# Editing a nanobody against Thermanaerothrix chorismate mutase

The surface that this nanobody (VHH) covered on chorismate mutase from Thermanaerothrix was made of two helical stretches and the loops beside them. It mixed charged and polar side chains with hydrophobic ones and exposed backbone. Every structure and binding outcome described here came from computation, and none was measured.

Target sequence: MSLIAIRGAITCDENSTAAILDATRQLMSALIDKNHLDPNHVISIIFSATPDLNAAYPAQAVRQMGWSQVPMLCLQEMYVTESLPRCLRVLIHYEATSPLSPCHVYLGDAQSLRPDWAHMNK

Starting nanobody: QVQLVETGGGLVQAGGSLRLSCATSGFTIRLFAMGWYRQAPGKERELVASIDYFGETNYADSVKGRFTISRDNAKNTISLEMNSLKPDDTAVYYCNIIGAKGSEYDNWGQGTQVTVSS

Folding the sequences together gives this model.
């Protein structure tokens, strides 16, 4: 058993309930599928949203997926000038039953948030 | 727009079987917990079966062992197999997402009538 952290980010097209929840579901499904997450081994999910996204709690999308028992927080992301707008970020703490390398997921314009060295591995 | 179309209801004798189907459009059901509800005359709508993102199913005690919910993500449909039907199962059956109330998904189809005669 080992504790790992898994990161993700996605951009929304607009500040609306539908757009925030749709983006959150897309990001979460990608994280679940790529990491083969067992919902019973997820310790916590922490969301942040840039200040230009305030129409819904991203955690509501997780509840709509039927995953309502996991502890979650939704935070406002620190404002930084000229940073990526309309961005949802997530951090998942997970108890892995076997060694695995986490698969972090960056969707939409949030692909710019990947480390610069990621493309050097071809 | 979100649309939910329930089919497969009808008149059946006690002990019989029916298969309900829910065709959905305007959203991707794979990303939601989905459910079958029923409403008998003069009663509130009640959830009888659900299936979540992970494929985990839950059933009301009154139907457990007799009803089976399933989902076909490719066809964007959910189904309810109903066996050993009882007169108490008589109701209009509806499908929807779990947690739809108060959201943009707070939409209900016309439902499909199930009538179980003794």
């Amino acid at each position: 058993m080992s504790l790992i952290a898994i990161r993700g980010a996605i951009t929304c097209d607009e500040n609306s309930t539908a757009a925030i929840l749709d983006a959150t579901r897309q990001l979460m499904s990608a994280l679940i599928d790529k990491n083969h997450l067992d919902p019973n081994h997820v310790i916590s999910i922490i969301f942040s949203a840039t200040p230009d996204l305030n129409a819904a709690y991203p955690a509501q999308a997780v509840r709509q997926m039927g995953w309502s028992q996991v502890p979650m927080l939704c935070l406002q992301e620190m404002y930084v000038t000229e940073s990526l707008p309309r961005c949802l970020r997530v951090l998942i703490h997970y108890e892995a039953t076997s060694p695995l390398s986490p698969c972090h997921v960056y969707l939409g314009d949030a692909q710019s948030l990947r480390p610069d060295w990621a493309h050097m591995n071809k | 727009q979100v649309q939910l179309v329930e089919t497969g209801g009808g008149l059946v004798q006690a002990g019989g079987s029916l298969r309900l189907s829910c065709a959905t459009s305007g959203f991707t059901i794979r990303l939601f917990a989905m459910g079958w509800y029923r409403q008998a005359p003069g009663k509130e709508r009640e959830l009888v079966a659900s299936i979540d993102y992970f494929g985990e199913t839950n059933y009301a005690d009154s139907v457990k062992g007799r009803f089976t919910i399933s989902r076909d993500n490719a066809k964007n449909t959910i189904s309810l197999e109903m066996n050993s039907l009882k007169p108490d199962d008589t109701a209009v059956y509806y499908c929807n997402i779990i947690g739809a109330k108060g959201s943009e998904y707070d939409n209900w189809g016309q439902g499909t009538q199930v009538t179980v005669s003794s």

Residues are numbered sequentially along each chain, without an antibody numbering scheme. At the start, the binder's CDR1 lay against the target's Arg25, Asp33 and Gln64, and its Ala33 formed a backbone hydrogen bond with that glutamine. CDR2 covered the target's Ser29, Ile32, Pro39 and Met65 through Trp67, while CDR3 reached its Ala18 and Arg25. Each step edited the binder and was compared with the working design, the best one up to that point.

## Step 1: Arg30→Met/Tyr105→Lys

The binder's Arg30, in CDR1, formed a salt bridge with the target's Asp33, and Tyr105, in CDR3, hydrogen-bonded to the target's Arg25. With both replaced, computed binding went down sharply, and the edits were dropped. The variant could not be placed reliably on the target. Methionine cannot form a salt bridge, and lysine may have been repelled by Arg25, but the two effects could not be separated.

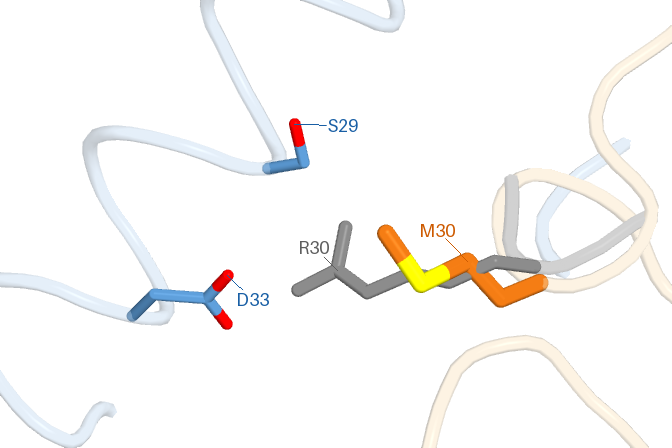
Arg30→Met near the target's Ser29 and Asp33, with the variant laid onto the earlier pose (old side chain gray, new one orange, target residues blue). Each close-up shows one of several predicted models, with close polar atoms joined by dashes; a bond that most other predictions lack is treated as absent in the text.

## Step 2: Leu31→Met/Tyr105→His

Leu31, in CDR1, rested against the target's Arg25, the hydrogen-bond partner of Tyr105. Predicted binding was essentially unchanged, so the working design stayed. Met31 touched the target's Arg25 and Ser29, while His105 made no lasting contact. The binder's Ile97 and Gly99 also gained contacts with the target's Gln64. Either the tyrosine's hydrogen bond mattered little or these gains offset its loss.

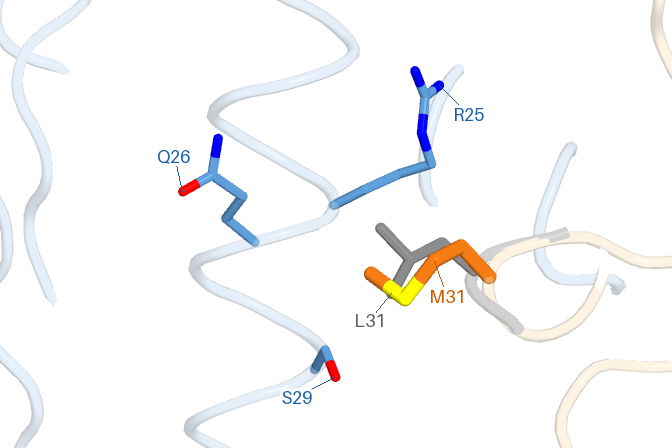
Leu31→Met beside the target's Arg25, Gln26 and Ser29.

## Step 3: Phe32→Gly/Tyr105→Ile

The ring of the binder's Phe32, in CDR1, lay against the target's Arg25 and Gln64, and Tyr105 also engaged Arg25. This variant was expected to be a much weaker binder and was set aside. No dependable binding arrangement emerged. Glycine removes the ring and loosens the backbone, a plausible cause, although the edit at 105 may have contributed.

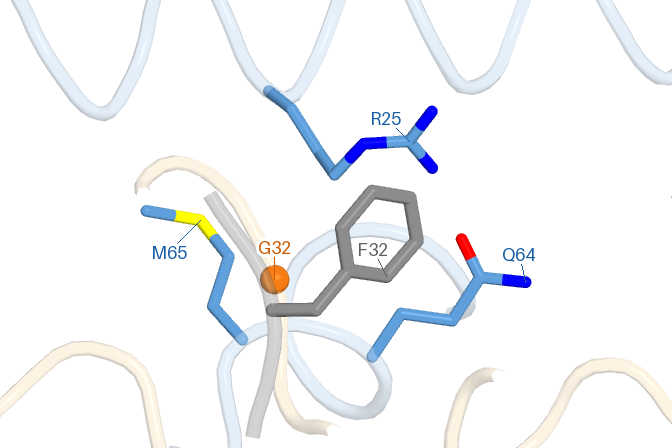
Phe32→Gly with the target's Arg25, Gln64 and Met65.

## Step 4: Tyr53→Val/Phe54→Ile

In CDR2, Tyr53 touched the target's Ser29, Ile32 and Met65, and hydrogen-bonded to Asp33 and the backbone of Ser29. Its own backbone paired with that of Met65. Phe54 sat against the target's Ile32, Pro39 and Trp67. Predicted affinity was lower after the swap, which was not kept.

Val53 retained only its Met65 contacts, and Ile54 reached only Pro39. New contacts from the binder's Arg30 to the target's Ser29, and from its Ala33 to Met65, did not compensate. The shorter side chains probably left too much hydrophobic surface uncovered, since neither reached the target's Ile32.

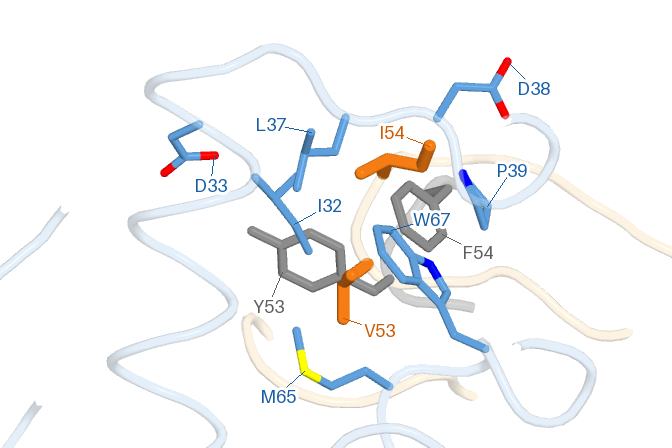
Tyr53→Val/Phe54→Ile among target residues including Ile32, Pro39, Met65 and Trp67.

## Step 5: Ile29→Val/Tyr53→Phe

The binder's Ile29, in CDR1, had no persistent target contact, whereas Tyr53 combined ring contacts with hydrogen bonds to the target's Ser29 and Asp33. Computed binding went up, and both edits entered the working design.

Phe53 gave up the hydroxyl's hydrogen bonds but still touched the target's Ser29, Ile32 and Met65 and kept the backbone pairing. Val29 remained out of contact. A buried hydroxyl must repay the cost of shedding water, and this one may not have done so. The gain could also have come from valine adjusting CDR1.

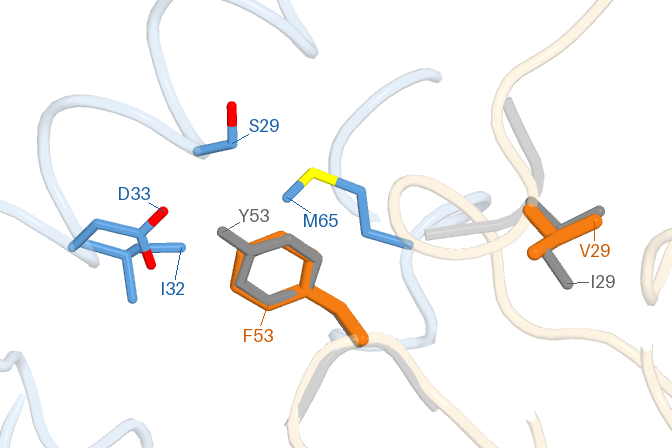
Tyr53→Phe and Ile29→Val, shown with the target's Ser29, Ile32, Asp33 and Met65.

## Step 6: Asp52→Ser

Asp52, in CDR2, lay against the target's Gly66. Serine reduced predicted binding, so aspartate stayed. Ser52 still touched Gly66, and the contacts offered no clear explanation. The shorter side chain may have fitted the space less well.

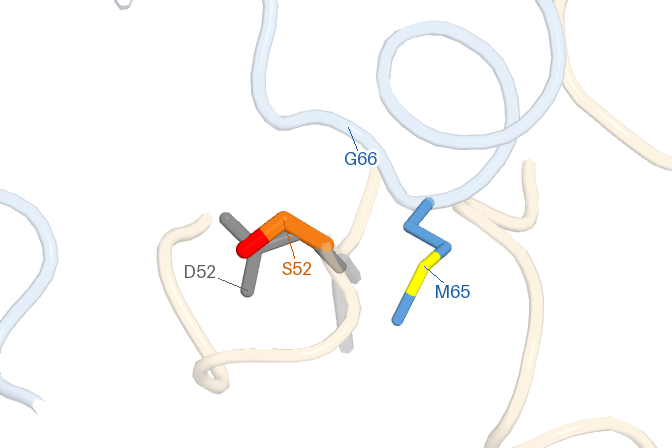
Asp52→Ser next to the target's Met65 and Gly66.

## Step 7: Ile98→Val

Ile98, in CDR3, had no regular contact with the target. Predicted affinity was higher with valine, which was carried forward. Val98 made no such contact either, so any benefit was presumably indirect, perhaps through the way the binder's loops settled against one another.

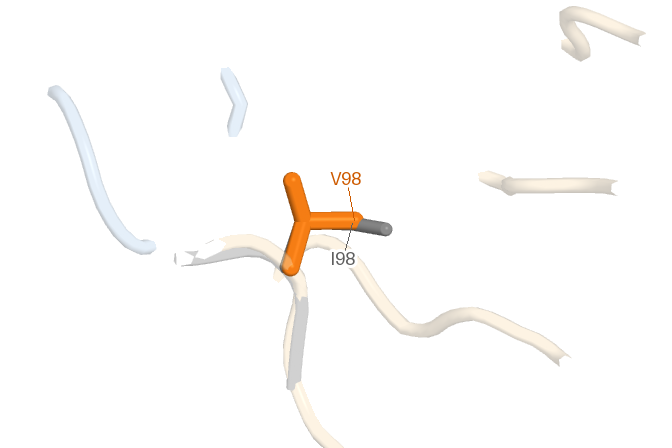
Ile98→Val, with no target residue close enough to be drawn.

## Step 8: Phe32→Tyr

This edit added a hydroxyl to the binder's Phe32, whose ring touched the target's Arg25 and Gln64. Computed binding went down, and phenylalanine was retained. Tyr32 contacted Arg25 and hydrogen-bonded to it, but no longer touched Gln64. Making the new bond may have drawn the ring out of a better position.

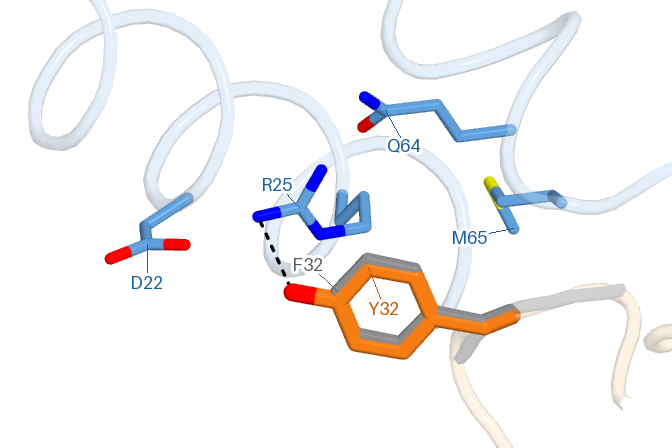
Phe32→Tyr with the target's Asp22, Arg25, Gln64 and Met65.

## Step 9: Leu31→Ile

The binder's Leu31, lying against the target's Arg25, was exchanged for its isomer. Predicted binding was greatly reduced, and the edit was discarded. The placement of the binder became uncertain. Isoleucine branches right beside the backbone, unlike leucine or the methionine of step 2, and this may have disturbed the shape of CDR1.

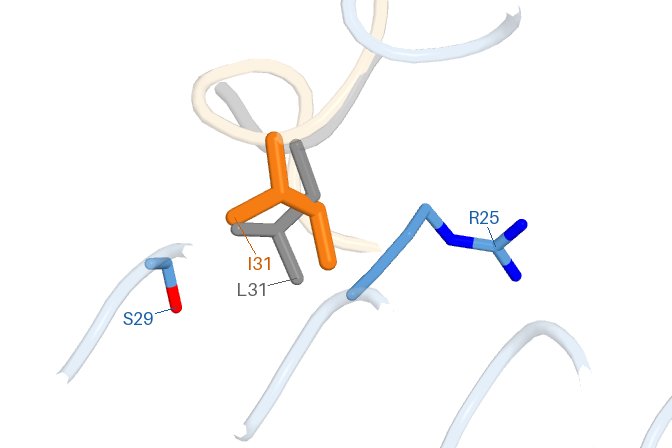
Leu31→Ile near the target's Arg25 and Ser29.

## Step 10: Asp52→Asn

The binder's Asp52 touched the target's Gly66 without hydrogen-bonding to it. The asparagine variant was expected to be a stronger binder and became the working design. Asn52 kept the contact and added a hydrogen bond to the Gly66 backbone. Its amide can donate to a backbone carbonyl, which a charged aspartate cannot. Serine had also removed the charge but formed no such bond, so a donor with enough reach seemed to be what counted.

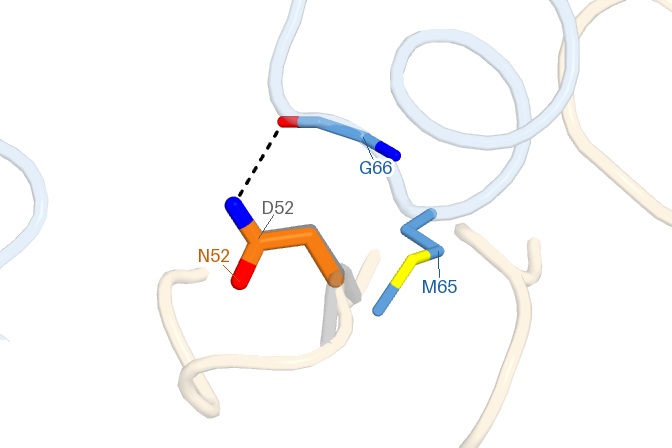
Asp52→Asn alongside the target's Met65 and Gly66.

## Step 11: Phe53→Leu

The binder's Phe53 covered the target's Ser29, Ile32 and Met65 and paired with the Met65 backbone. With leucine, predicted affinity was far lower, and the ring stayed. Leu53 preserved the Ile32 and Met65 contacts but lost Ser29, and the binder's Phe32 came away from the target's Gln64. A broad ring seemed necessary to span this site, perhaps also helping to seat CDR1.

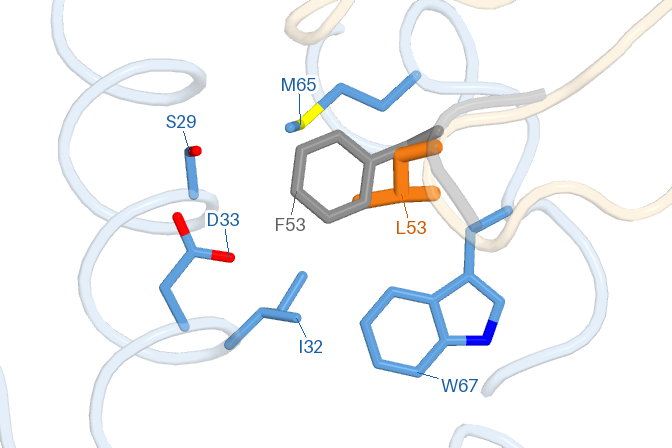
Phe53→Leu amid the target's Ser29, Ile32, Asp33, Met65 and Trp67.

## Step 12: Arg30→Pro

Proline replaced the binder's Arg30, the salt-bridge partner of the target's Asp33. Computed binding went down steeply, and arginine was kept. Pro30 had no stable contact with the target. Losing the charge pair was a likely cause, consistent with step 1, although proline could also have distorted the loop.

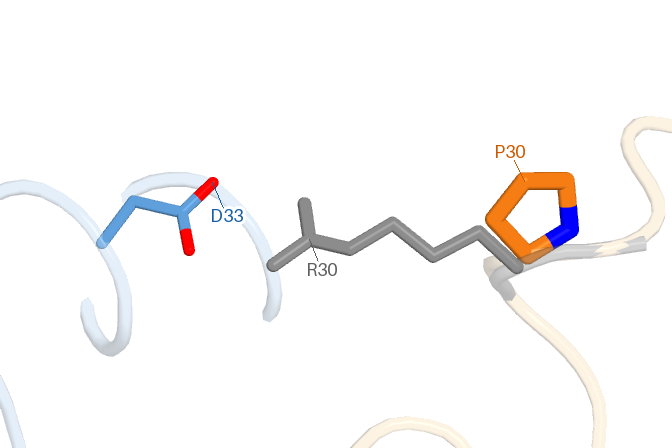
Arg30→Pro opposite the target's Asp33.

## Step 13: Leu31→Tyr

The binder's Leu31, whose contact was with the target's Arg25, was changed to a larger, aromatic residue. Predicted binding was reduced, so leucine remained. Tyr31 touched both Arg25 and the target's Ser29, as methionine had. The wider contact did not explain the decline, though a rigid ring may have been harder to accommodate than a flexible chain.

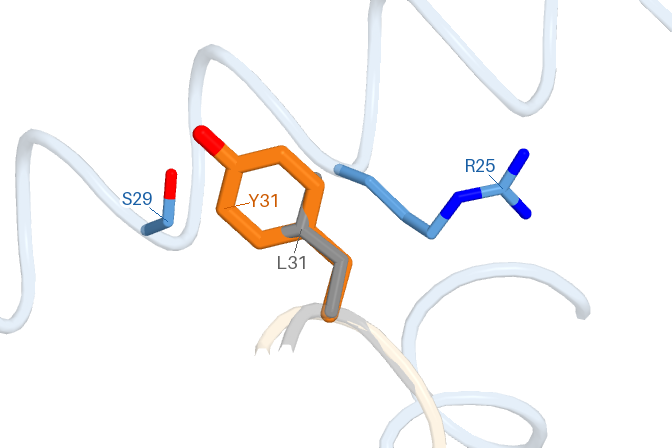
Leu31→Tyr beside the target's Arg25 and Ser29.

## Step 14: Arg30→His/Phe54→Leu

These edits altered the binder's salt bridge to the target's Asp33 and its ring against the target's Ile32, Pro39 and Trp67. The result was expected to be a far weaker binder and went no further. The complex had no well-defined geometry. Histidine is shorter than arginine and mostly neutral, and leucine covers less surface than phenylalanine, so either could have been responsible.

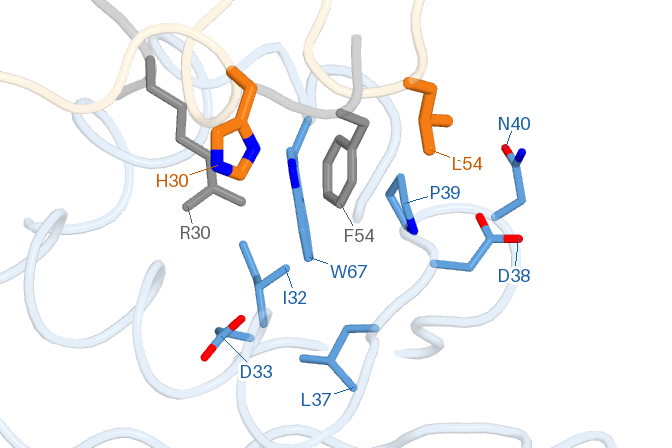
Phe54→Leu and Arg30→His with target residues including Ile32, Asp33, Pro39 and Trp67.

## Step 15: Phe54→Met

Here the binder's Phe54 was edited alone, in its site against the target's Ile32, Pro39 and Trp67. Predicted affinity was much lower, and the edit was rejected. No trustworthy bound position was found. Methionine is hydrophobic but flexible, which suggested that the site depended on the flat, rigid shape of the ring.

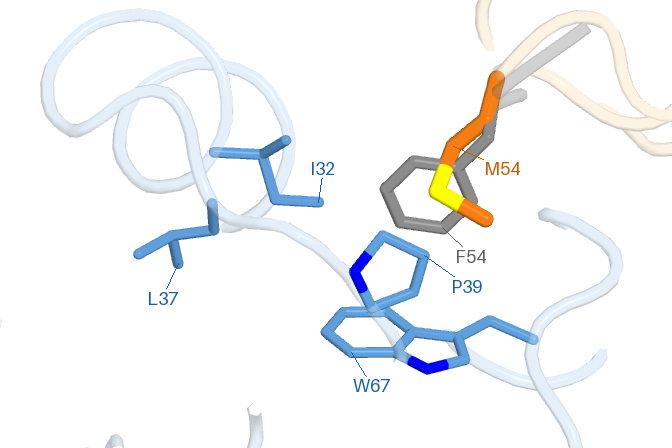
Phe54→Met, with the variant laid onto the earlier pose, near the target's Ile32, Leu37, Pro39 and Trp67.

## Step 16: Tyr105→Phe

In the working design, the binder's Tyr105 by now only grazed the target's Asp22, Arg25 and Gln64. Removing its hydroxyl left computed binding about level, and tyrosine stayed. Phe105 just brushed Gln64. Together with step 2, this suggested a peripheral position that contributed little.

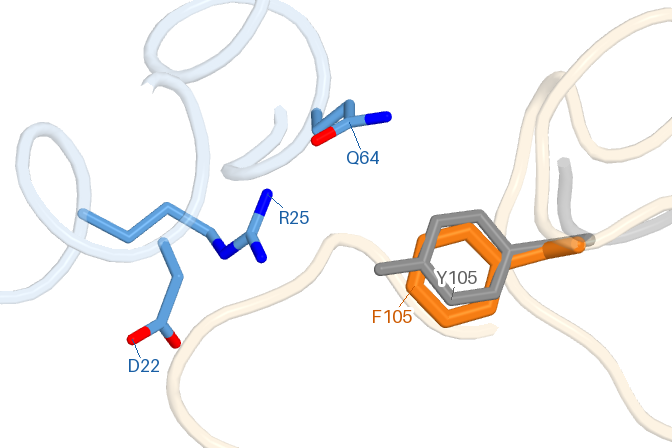
Tyr105→Phe near the target's Asp22, Arg25 and Gln64.

## Step 17: Phe54→Tyr

A hydroxyl was added to the binder's Phe54, which lay against the target's Ile32, Pro39 and Trp67. Predicted binding was severely reduced, and the edit was not adopted. Tyr54 touched the same residues, but the binder's Asn52 lost both its hydrogen bond and its contact with the target's Gly66. Making room for the hydroxyl may have shifted CDR2, at a neighbor's expense.

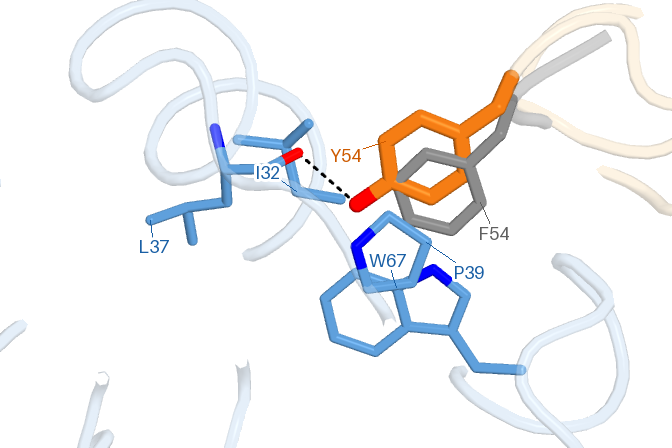
Phe54→Tyr with the target's Ile32, Leu37, Pro39 and Trp67.

## Step 18: Phe32→Ile

The binder's Phe32, against the target's Arg25 and Gln64, was replaced by a branched aliphatic residue. Computed binding went down, leaving the working design as it was. The isoleucine still touched both partners, so the cause was not evident from the contacts. A flat ring probably matched their planar guanidinium and amide groups better.

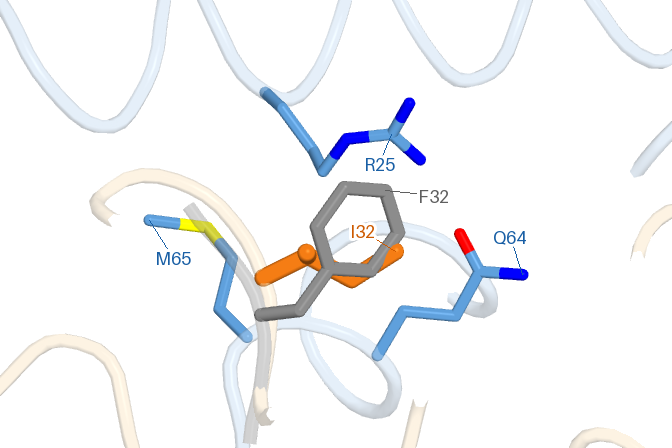
Phe32→Ile next to the target's Arg25, Gln64 and Met65.

## The resulting design

The best design overall came from step 10 and carried Ile29→Val/Asp52→Asn/Tyr53→Phe/Ile98→Val. Its predicted affinity was far higher than that of the starting nanobody, and its interface was modelled with confidence.

Final nanobody: QVQLVETGGGLVQAGGSLRLSCATSGFTVRLFAMGWYRQAPGKERELVASINFFGETNYADSVKGRFTISRDNAKNTISLEMNSLKPDDTAVYYCNIVGAKGSEYDNWGQGTQVTVSS

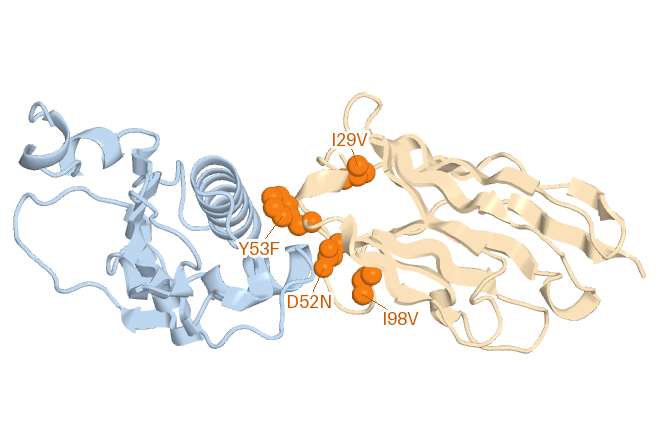
The whole final complex, with the target in pale blue, the binder in pale orange and the side chains that differ from the start as orange spheres.

## What the predictions favored on this target

CDR1 and CDR2 carried the modelled interface. In CDR2, the predictions favored phenylalanine at 53, over the target's Ser29, Ile32 and Met65, and at 54, against its Ile32, Pro39 and Trp67. Position 52 was best served by asparagine, hydrogen-bonding to the target's Gly66 backbone. In CDR1, they favored arginine at 30 opposite the target's Asp33, leucine at 31 against its Arg25, and phenylalanine at 32 against its Arg25 and Gln64. Backbone hydrogen bonds from the binder's Ala33 and Phe53 to the target's Gln64 and Met65 completed the interface.

Away from the target, valine was favored at binder position 98, while the valine at 29 was never separated from its companion edit. Position 105 tolerated phenylalanine. The predictions argued against replacing Arg30, exchanging the rings at 32, 53 or 54 for aliphatic side chains, adding a hydroxyl at 32 or 54, shortening 52 to serine, and putting isoleucine or tyrosine at 31. Shape appeared to matter more than hydrophobicity alone, and an added hydrogen bond came with better predicted binding only where the existing contacts survived.